# A helical minibinder against a DUF2147 protein

The target was a DUF2147 domain-containing protein from Sphingomonadales: MQKQIRAVALTMLAGAAIAAAPAPAKAEESKASDPILGVWQNPAGTIEVKTQYCGRNLCGVVTEASPAAQADARRAGTDPLVGVHLLQNFVRVDTNAWSGTAFVPDMNVHVAAHISMIDADHLKISGCELGGLICKSQDWTKVR

The starting binder had 82 residues: NNYMTPEEIRELVMKIVRAMRFLVAFDGILTEDSPNQLRRLLEILKPSPSYRAILEALLETFKERGIPEEFIRVVEEALAEA

Co-folded model of the target and the binder:
């Protein structure tokens, strides 16, 4: 037993209330155009990381990883590697620089880290220990 | 310029061990820069009244934790000078 209710076509009421259109806020545009957002590849070409905002902080999530990189991470206790937050809680500290925490999966350690944008397609990721006294850096390339 | 307690030395030594492990993992190999970073760190620590005690604890802990010989040699050289 099916009951179909026919649509009743009505109603044109001219509500004369003209609401002034609110001016749109520009909050979302600045994040969407941020050149730090994208997919970045490490120098060895073994990992791709998508940068995005996790709340107000920049984060980076592994989107691709070579079989070798996945094996190294698994040996150290991280499986799967895809989906891991490699870059965590990066706060902007200058126009083209961020500071936060990087996870190093093949050693199962977290380190203080710094990101510098060299240009729109190149960034430098530095990992630091001992409050910045011991540092290493890698140049990453934007792939998307 | 106070002497560090044994627990403060242990905490520092373990942070340095973590930093040396990070240097190895980051490059996947040891480069000449890695031992030089430890040398520069030891120069920063050298004014400490606890410097010799720190070096002795580093050497013992590096050997226990299987830290690469290149770093052990840096500590041994520093001890010979201290």
């Amino acid at each position: 037993m099916q009951k179909q209710i026919r649509a009743v076509a009505l109603t044109m009421l001219a509500g004369a209330a003209i609401a002034a259109a609110p001016a749109p806020a520009k909050a979302e545009e600045s994040k969407a155009s941020d050149p730090i957002l994208g997919v970045w590849q490490n120098p060895a070409g073994t990992i791709e990381v998508k940068t995005q905002y996790c709340g107000r902080n920049l984060c980076g999530v592994v989107t691709e990883a070579s079989p070798a990189a996945q094996a190294d991470a698994r040996r150290a206790g991280t499986d799967p590697l895809v989906g891991v937050h490699l870059l965590q809680n990066f706060v902007r500290v200058d126009t083209n620089a961020w500071s936060g925490t990087a996870f190093v999966p093949d050693m199962n350690v977290h380190v203080a880290a710094h990101i510098s944008m060299i240009d729109a397609d190149h960034l430098k990721i530095s990992g630091c220990e001992l409050g910045g006294l011991i540092c290493k850096s890698q140049d990453w390339t934007k792939v998307r | 310029n106070n002497y560090m307690t044994p627990e403060e030395i242990r905490e520092l030594v373990m942070k340095i061990v973590r930093a040396m492990r990070f240097l190895v993992a980051f490059d996947g190999i040891l480069t000449e820069d890695s031992p030089n970073q430890l040398r520069r760190l030891l120069e920063i620590l050298k004014p400490s009244p606890s410097y010799r005690a720190i070096l002795e604890a580093l050497l013992e802990t590096f050997k226990e934790r299987g830290i690469p010989e290149e770093f052990i040699r840096v500590v041994e050289e520093a001890l010979a000078e201290a």

The site spanned the target's strands around Val111, Gly127 and Ile134 to Gln138, together with loop residues Met107 and Leu130. The binder met it with helices 1 and 2. Below, residues numbered above 100 are the target's, and all others are the binder's.

Structures and binding outcomes alike were predictions, with no experimental measurements behind them. Each candidate was built on the best design so far, the baseline, and compared with it.

## Helix 1 against the strands and loops

The first candidate carried Ala25Lys + Phe26Trp in helix 1. Ala25 had touched target Met107, and Phe26 had lain along Lys136, Ser137 and Gln138. Per the model, the pair probably left recognition intact, and the starting design remained the baseline. Lys25 still met Met107, while Trp26 reached Val104 and Gly127 and formed a backbone hydrogen bond to Gln138, without net benefit.

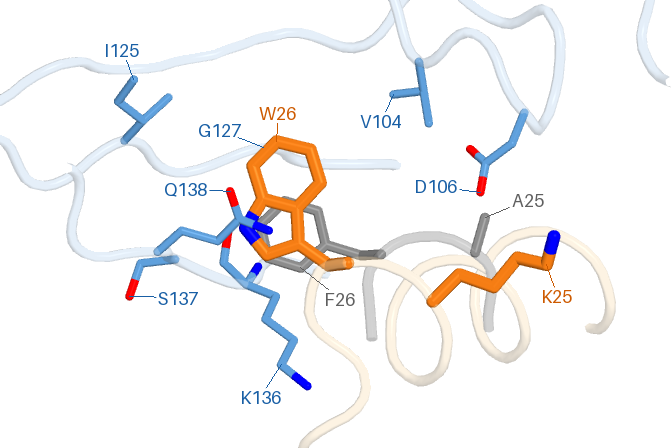
Ala25Lys + Phe26Trp near target Val104, Gly127, Lys136 and Gln138, with old side chains gray, new ones orange and target residues blue. Here and below, any dashes link polar atoms that lie close in one sampled model; the text counts only contacts that most of the models share.

Ile16Met + Ala19Val altered the same helix, where Ile16 had grazed target Leu130 and Ala19 had nestled against Glu129, Leu130 and Ile134. For predicted binding, the pair was very harmful. The variant could not be placed reliably on the target. A branched valine may have crowded the space that alanine occupied, although Met16 could also have been responsible.

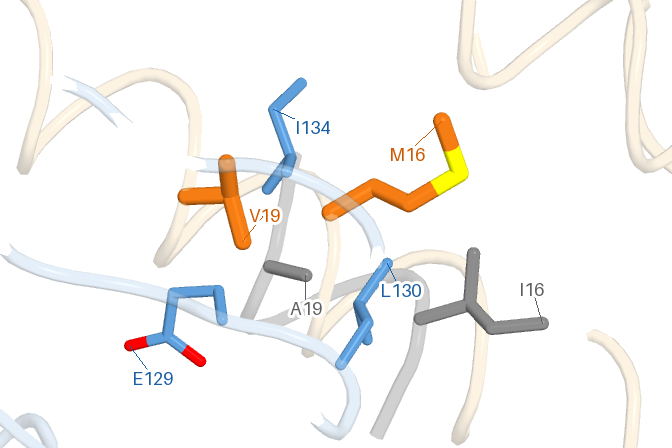
Ile16Met + Ala19Val beside target Glu129, Leu130 and Ile134.

## Lys136 and the binder's later helices

Ser34Asp replaced a helix 2 serine that had only brushed target Lys136. For this variant, the computed strength of binding grew greatly, and it became the baseline. Asp34 formed a salt bridge with Lys136, and binder Leu23 and Ile29 gained backbone hydrogen bonds to the same residue. The added carboxylate probably helped hold the positively charged lysine among its partners.

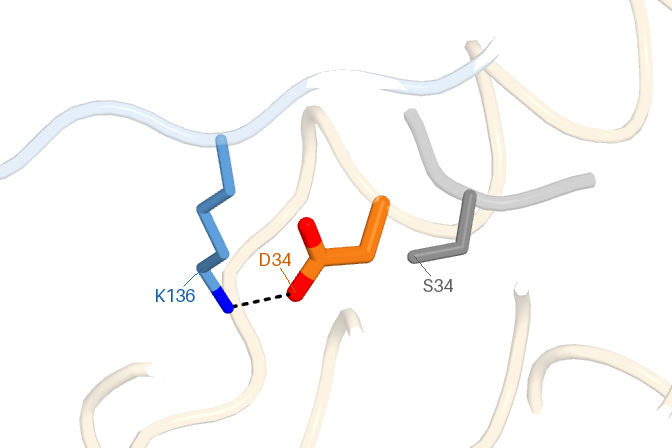
Ser34Asp next to target Lys136.

Glu76Lys reversed a charge in helix 4, at a position without lasting target contact. Following the edit, the modelled complex showed essentially unchanged binding, and the baseline stood. Lys76 also stayed clear of the target, which probably explained the indifference.

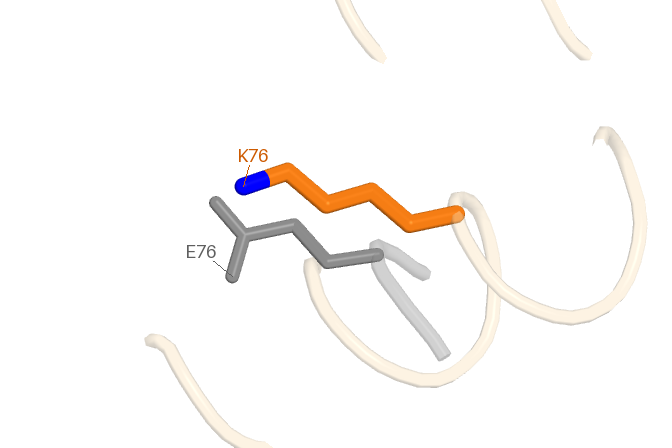
Glu76Lys, with no target residue near enough to be drawn.

## Around Gly127, Ile134 and Cys135

In Phe22Tyr + Gln37Met, the original helix 1 phenylalanine had covered target Val104, Met107, Val111, Gly127 and Glu129. Gln37, in helix 2, had rested on Ile134 and hydrogen-bonded to the Cys135 backbone. The predicted binding call was a large loss. Tyr22 bonded to the Gly127 backbone but left Val104 and Met107, while Met37 touched Cys135 without the hydrogen bond. Either change could have been costly.

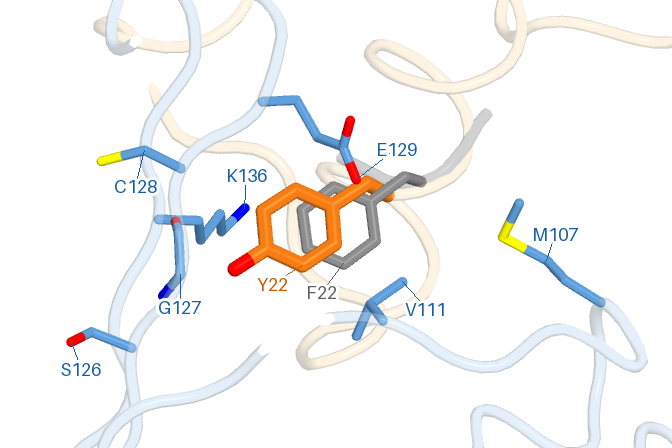
Phe22Tyr among target Met107, Val111, Gly127 and Glu129.

Met20Gln + Phe22Tyr combined the same tyrosine with an edit to helix 1 Met20, which had leaned on target Ile134. It seemed from the prediction that affinity was left far lower. No dependable binding arrangement emerged. Both edits added polarity at largely nonpolar contacts, a plausible cause, but tyrosine was never tried alone.

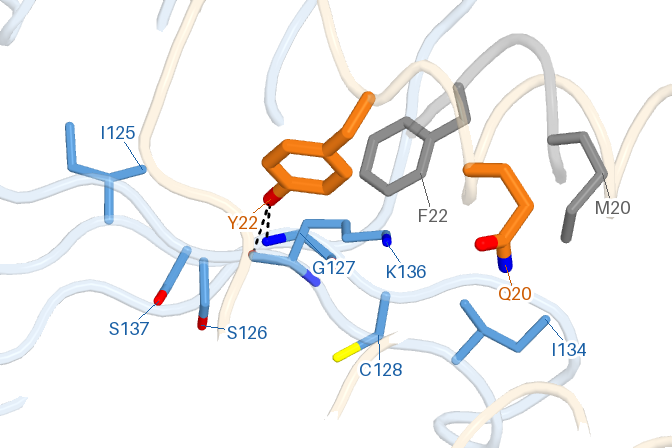
Met20Gln + Phe22Tyr near target Gly127, Cys128 and Ile134.

Leu41Met exchanged a helix 2 leucine that sat against target Ile134. Per the model, it probably impaired recognition severely. Met41 lost that contact and only skimmed Leu130, and binder Arg18 no longer rested on Glu129. Leucine's branched shape may have fitted this hydrophobic edge better than a flexible, unbranched chain.

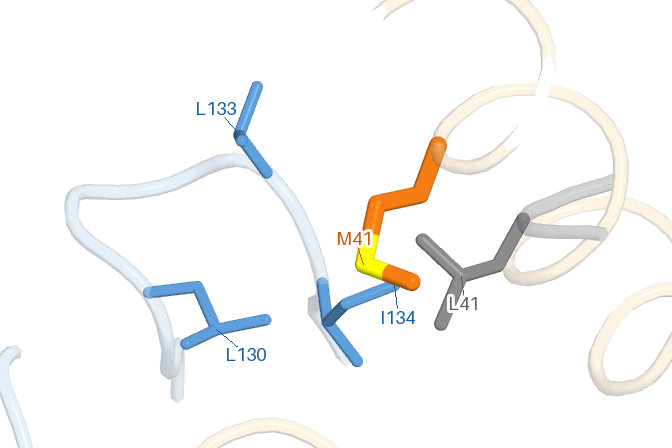
Leu41Met beside target Leu130, Leu133 and Ile134.

Leu23Lys + Ala25Asp put charges into helix 1. Leu23 had lain against target Ile134 and Lys136, with a backbone hydrogen bond to the latter, and Ala25 had touched Met107. For expected binding, the pair was strongly harmful. The binder's position became uncertain. Both charges faced nonpolar partners, and Lys23 might also have been repelled by Lys136.

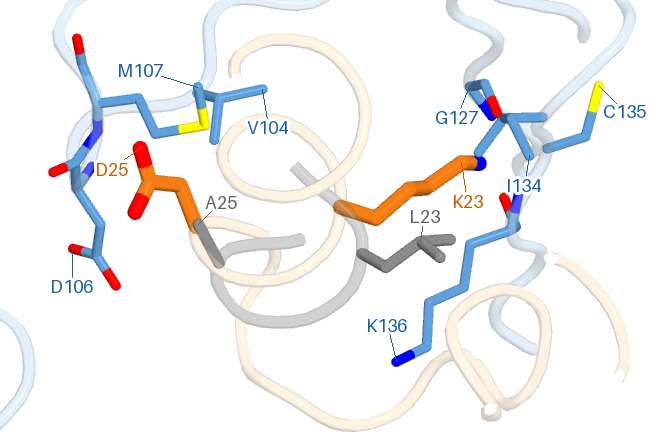
Leu23Lys + Ala25Asp, superposed on the earlier design's pose, near target Met107, Ile134 and Lys136.

Gln37Trp put a bulky ring where glutamine had touched target Ile134 and bonded to the Cys135 backbone. For this variant, the predicted strength of binding shrank sharply. No trustworthy complex was obtained. The indole was probably too large, or wrongly shaped, to reproduce the amide's bond.

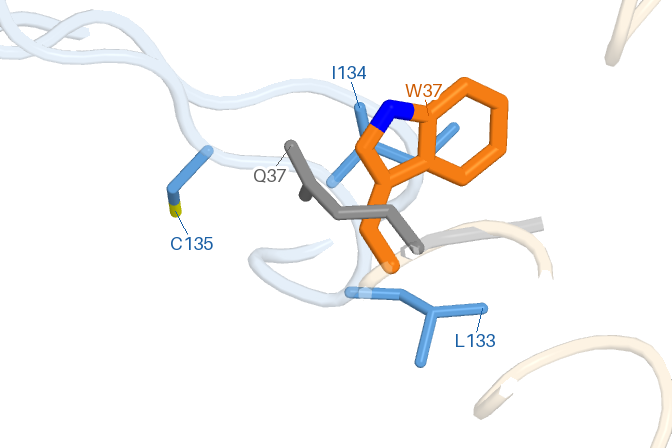
Gln37Trp beside target Leu133, Ile134 and Cys135.

Gln37Val replaced that same hydrogen-bonding glutamine with a small hydrophobic residue. Following the edit, the modelled complex showed impaired binding. Val37 kept the Ile134 contact but lost the bond to Cys135; binder Met20 left Ile134, while Leu41 gained Leu130. Together, the methionine, tryptophan and valine variants suggested that hydrophobic contact could not substitute for a well-placed amide.

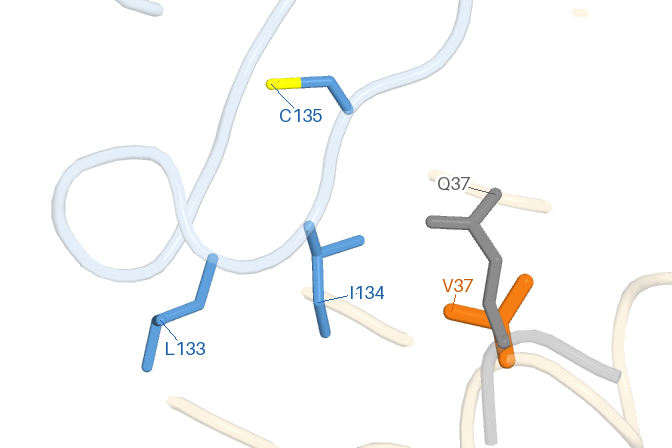
Gln37Val beside target Leu133, Ile134 and Cys135.

## The central face of helix 1

Phe22Asn + Asp27Glu changed both the ring lying over target Val111 and Gly127 and an aspartate that formed a salt bridge with Lys136 and touched Gln138. The computed binding call was a heavy loss. The variant found no reliable placement. Asparagine offered much less nonpolar surface, and the longer glutamate may have misplaced its charge; the effects could not be separated.

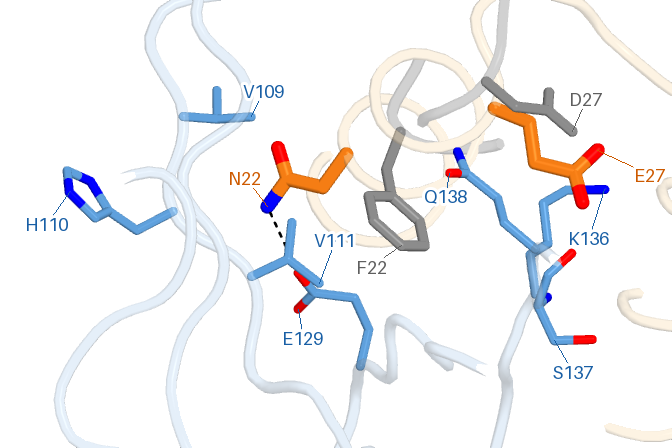
Phe22Asn + Asp27Glu near target Val111, Glu129, Lys136 and Gln138.

Leu23Glu, made alone, replaced the leucine against target Ile134 and Lys136 with an acid. The edit appeared to leave predicted affinity much lower. The complex was again poorly defined. Although glutamate complements lysine in charge, this position probably needed a nonpolar partner for Ile134 and the hydrocarbon stem of Lys136, consistent with the Lys23 candidate.

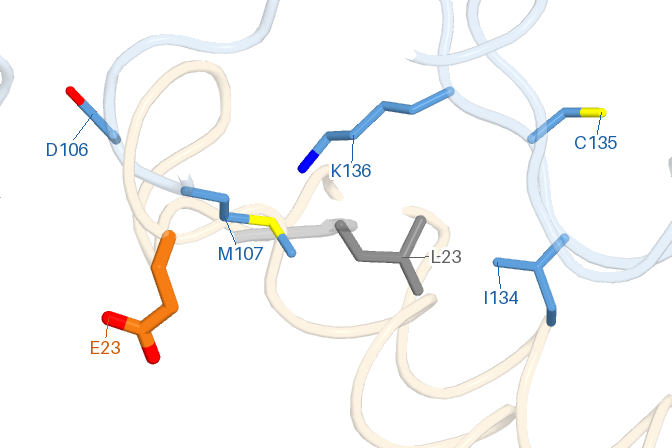
Leu23Glu, overlaid on the earlier design's pose, near target Ile134, Cys135 and Lys136.

Phe26Trp + Ser48Asp paired a helix 1 edit with one in a loop. In this baseline, Phe26 had spanned target Ile125 to Gly127 and Lys136 to Gln138, bonding to Gln138 through the backbone; Ser48 had no persistent contact. Per the model, the pair probably enhanced recognition greatly, and it became the baseline.

Trp26 kept those contacts, reached Ala102 and Val104, and added a hydrogen bond to the Lys136 backbone. Binder Phe22 gained Cys128, while Asp48 stayed off the target. The larger indole, with its NH donor, offered a plausible explanation. However, neither edit was isolated, and Trp26 had brought no predicted gain alongside Lys25, before Asp34 was present.

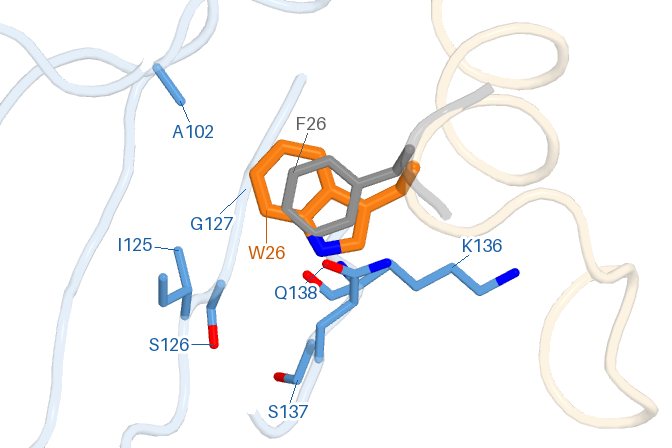
Phe26Trp among target Ala102, Ile125, Gly127, Lys136 and Gln138.

Leu23Phe enlarged the hydrophobic residue against target Ile134 and Lys136. For modelled binding, it was very harmful. Phe23 retained those partners and the backbone hydrogen bond, but binder Met20 lost Ile134, Phe22 lost Cys128 and Trp26 lost Ser137. The ring may have displaced its neighbours, suggesting that size mattered here as well as hydrophobicity.

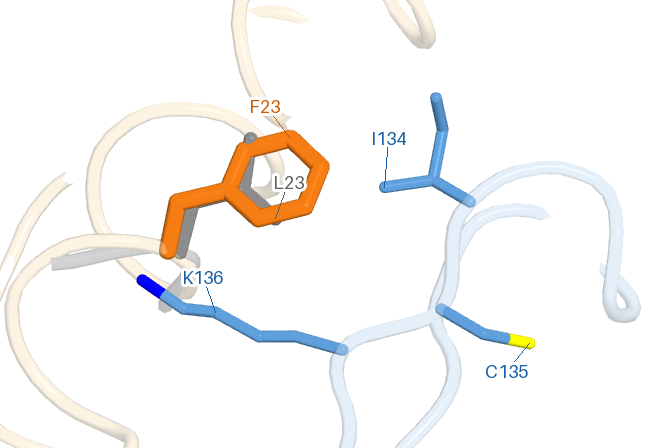
Leu23Phe against target Ile134, Cys135 and Lys136.

Phe22Asp + Trp26Gln removed both aromatic rings, which together had covered the target from Ala102 and Val111 across Gly127 to Gln138. For this variant, the expected strength of binding fell steeply. It could not be docked with any certainty. Smaller polar groups probably left that surface uncovered, and Asp22 may also have been repelled by Glu129.

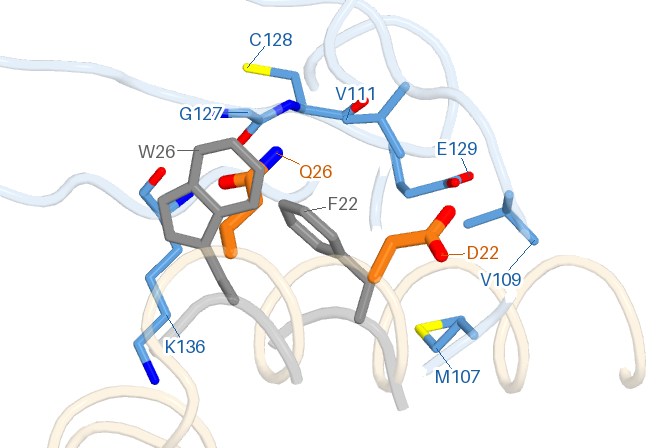
Phe22Asp + Trp26Gln, superposed on the earlier design's pose, near target Val111, Gly127, Glu129 and Lys136.

## The rim and the loop between helices 1 and 2

Arg18Ala shortened a helix 1 arginine that, in this baseline, only brushed target Met107 and Glu129. Following the edit, the complex showed impaired binding in the prediction. Ala18 retained just a faint contact with Met107. Such light contacts explained little, but arginine had formed a salt bridge with Glu129 in the starting design, so lost electrostatic attraction was a possible cause.

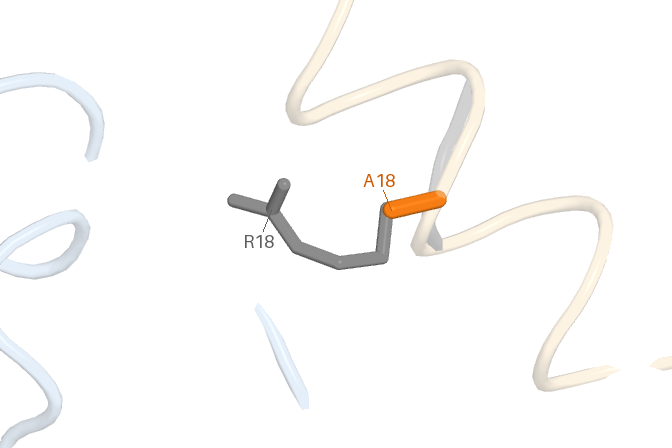
Arg18Ala, with the old binder overlaid on the new pose and no target residue close enough to be drawn.

Ile29Lys + Pro35Leu changed a loop residue that had a backbone hydrogen bond to target Lys136 and a helix 2 proline with no regular contact. The predicted binding call was a gain, and this became the baseline. Lys29 kept the bond, and Leu35 remained off the target. Elsewhere, binder Arg18 bonded to the His110 backbone and Asp27 settled against Lys136. The edited residues' own contacts did not explain the gain, which may have come from a subtle adjustment of the loop or helix.

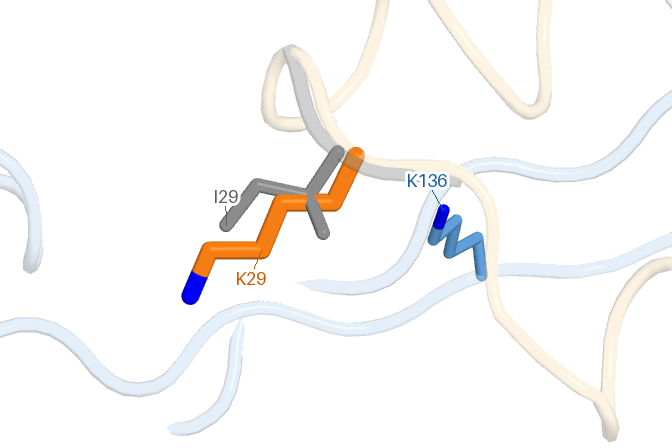
Ile29Lys beside target Lys136.

Asp27Val + Leu41Asn replaced an aspartate that touched target Gln138 and formed a salt bridge with Lys136, and a leucine that now grazed Leu130 and Leu133. Computed affinity seemed to end up far lower. No convincing bound arrangement was found. Valine could not pair with the lysine's charge, and asparagine was probably a poor match for the hydrophobic edge; either might have sufficed.

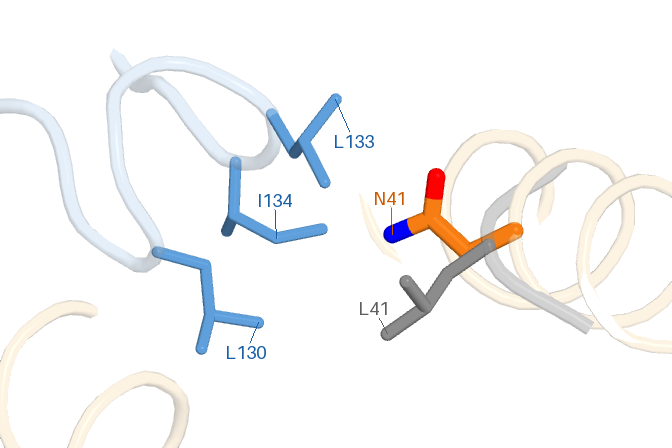
Leu41Asn, laid over the earlier design's pose, near target Leu130, Leu133 and Ile134.

Leu30Tyr + Asp34Glu altered a loop leucine without stable target contact and the helix 2 aspartate paired with Lys136. Per the model, the edits probably weakened recognition greatly. Glu34 kept the salt bridge and Tyr30 brushed Lys136, but the binder shifted. Its Leu12, Lys15 and Val17 gained contacts, while Arg18 lost the His110 bond, Ala19 left Leu130 and Phe22 left Cys128. Extra bulk or length near Lys136 may have pushed the helices out of register.

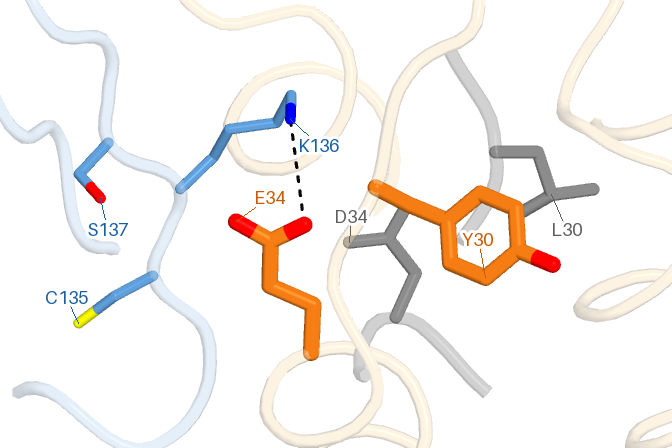
Leu30Tyr + Asp34Glu around target Cys135, Lys136 and Ser137.

## The assembled interface

The best design carried Phe26Trp + Ile29Lys + Ser34Asp + Pro35Leu + Ser48Asp. Its interface was modelled with confidence, and it was predicted to bind far better than the starting design.

Its sequence was: NNYMTPEEIRELVMKIVRAMRFLVAWDGKLTEDDLNQLRRLLEILKPDPSYRAILEALLETFKERGIPEEFIRVVEEALAEA

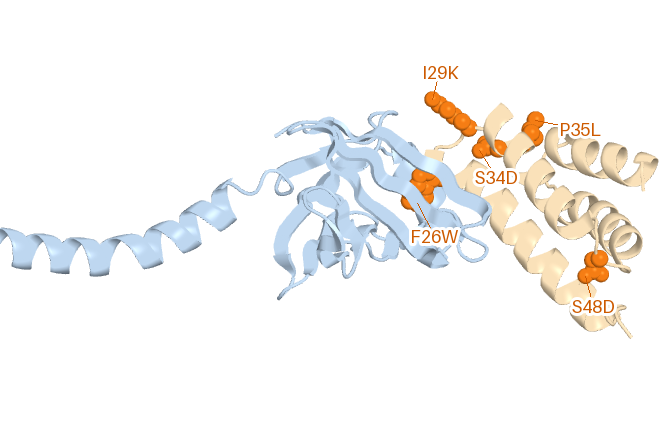
The final complex, with the target pale blue, the binder pale orange and side chains that differ from the start as orange spheres.

The predictions favored an aromatic centre on helix 1, with Phe22 over target Val111 and Gly127, and Trp26 across the strands, bonded to the Lys136 backbone. Beside it, they favored a closely fitted nonpolar patch around target Leu130 and Ile134, formed by Ala19, Met20 and Leu23, with Leu41 at its edge.

Among polar groups, the predictions favored short acids at 27 and 34 around target Lys136, the Gln37 amide against the Cys135 backbone, and Arg18 near Glu129 and His110. Single edits supported Asp34, Gln37, Leu23, Leu41 and Arg18 most directly. The other preferences rested on paired edits, and Lys29, Leu35 and Asp48 had no individually demonstrated role.

The changes to avoid, by these predictions, were charge or an aromatic ring at 23, hydrophobic replacements at 37, methionine at 41 and truncation of Arg18. Less certainly, they included polar groups at 22, loss of the ring at 26 and longer acids around Lys136.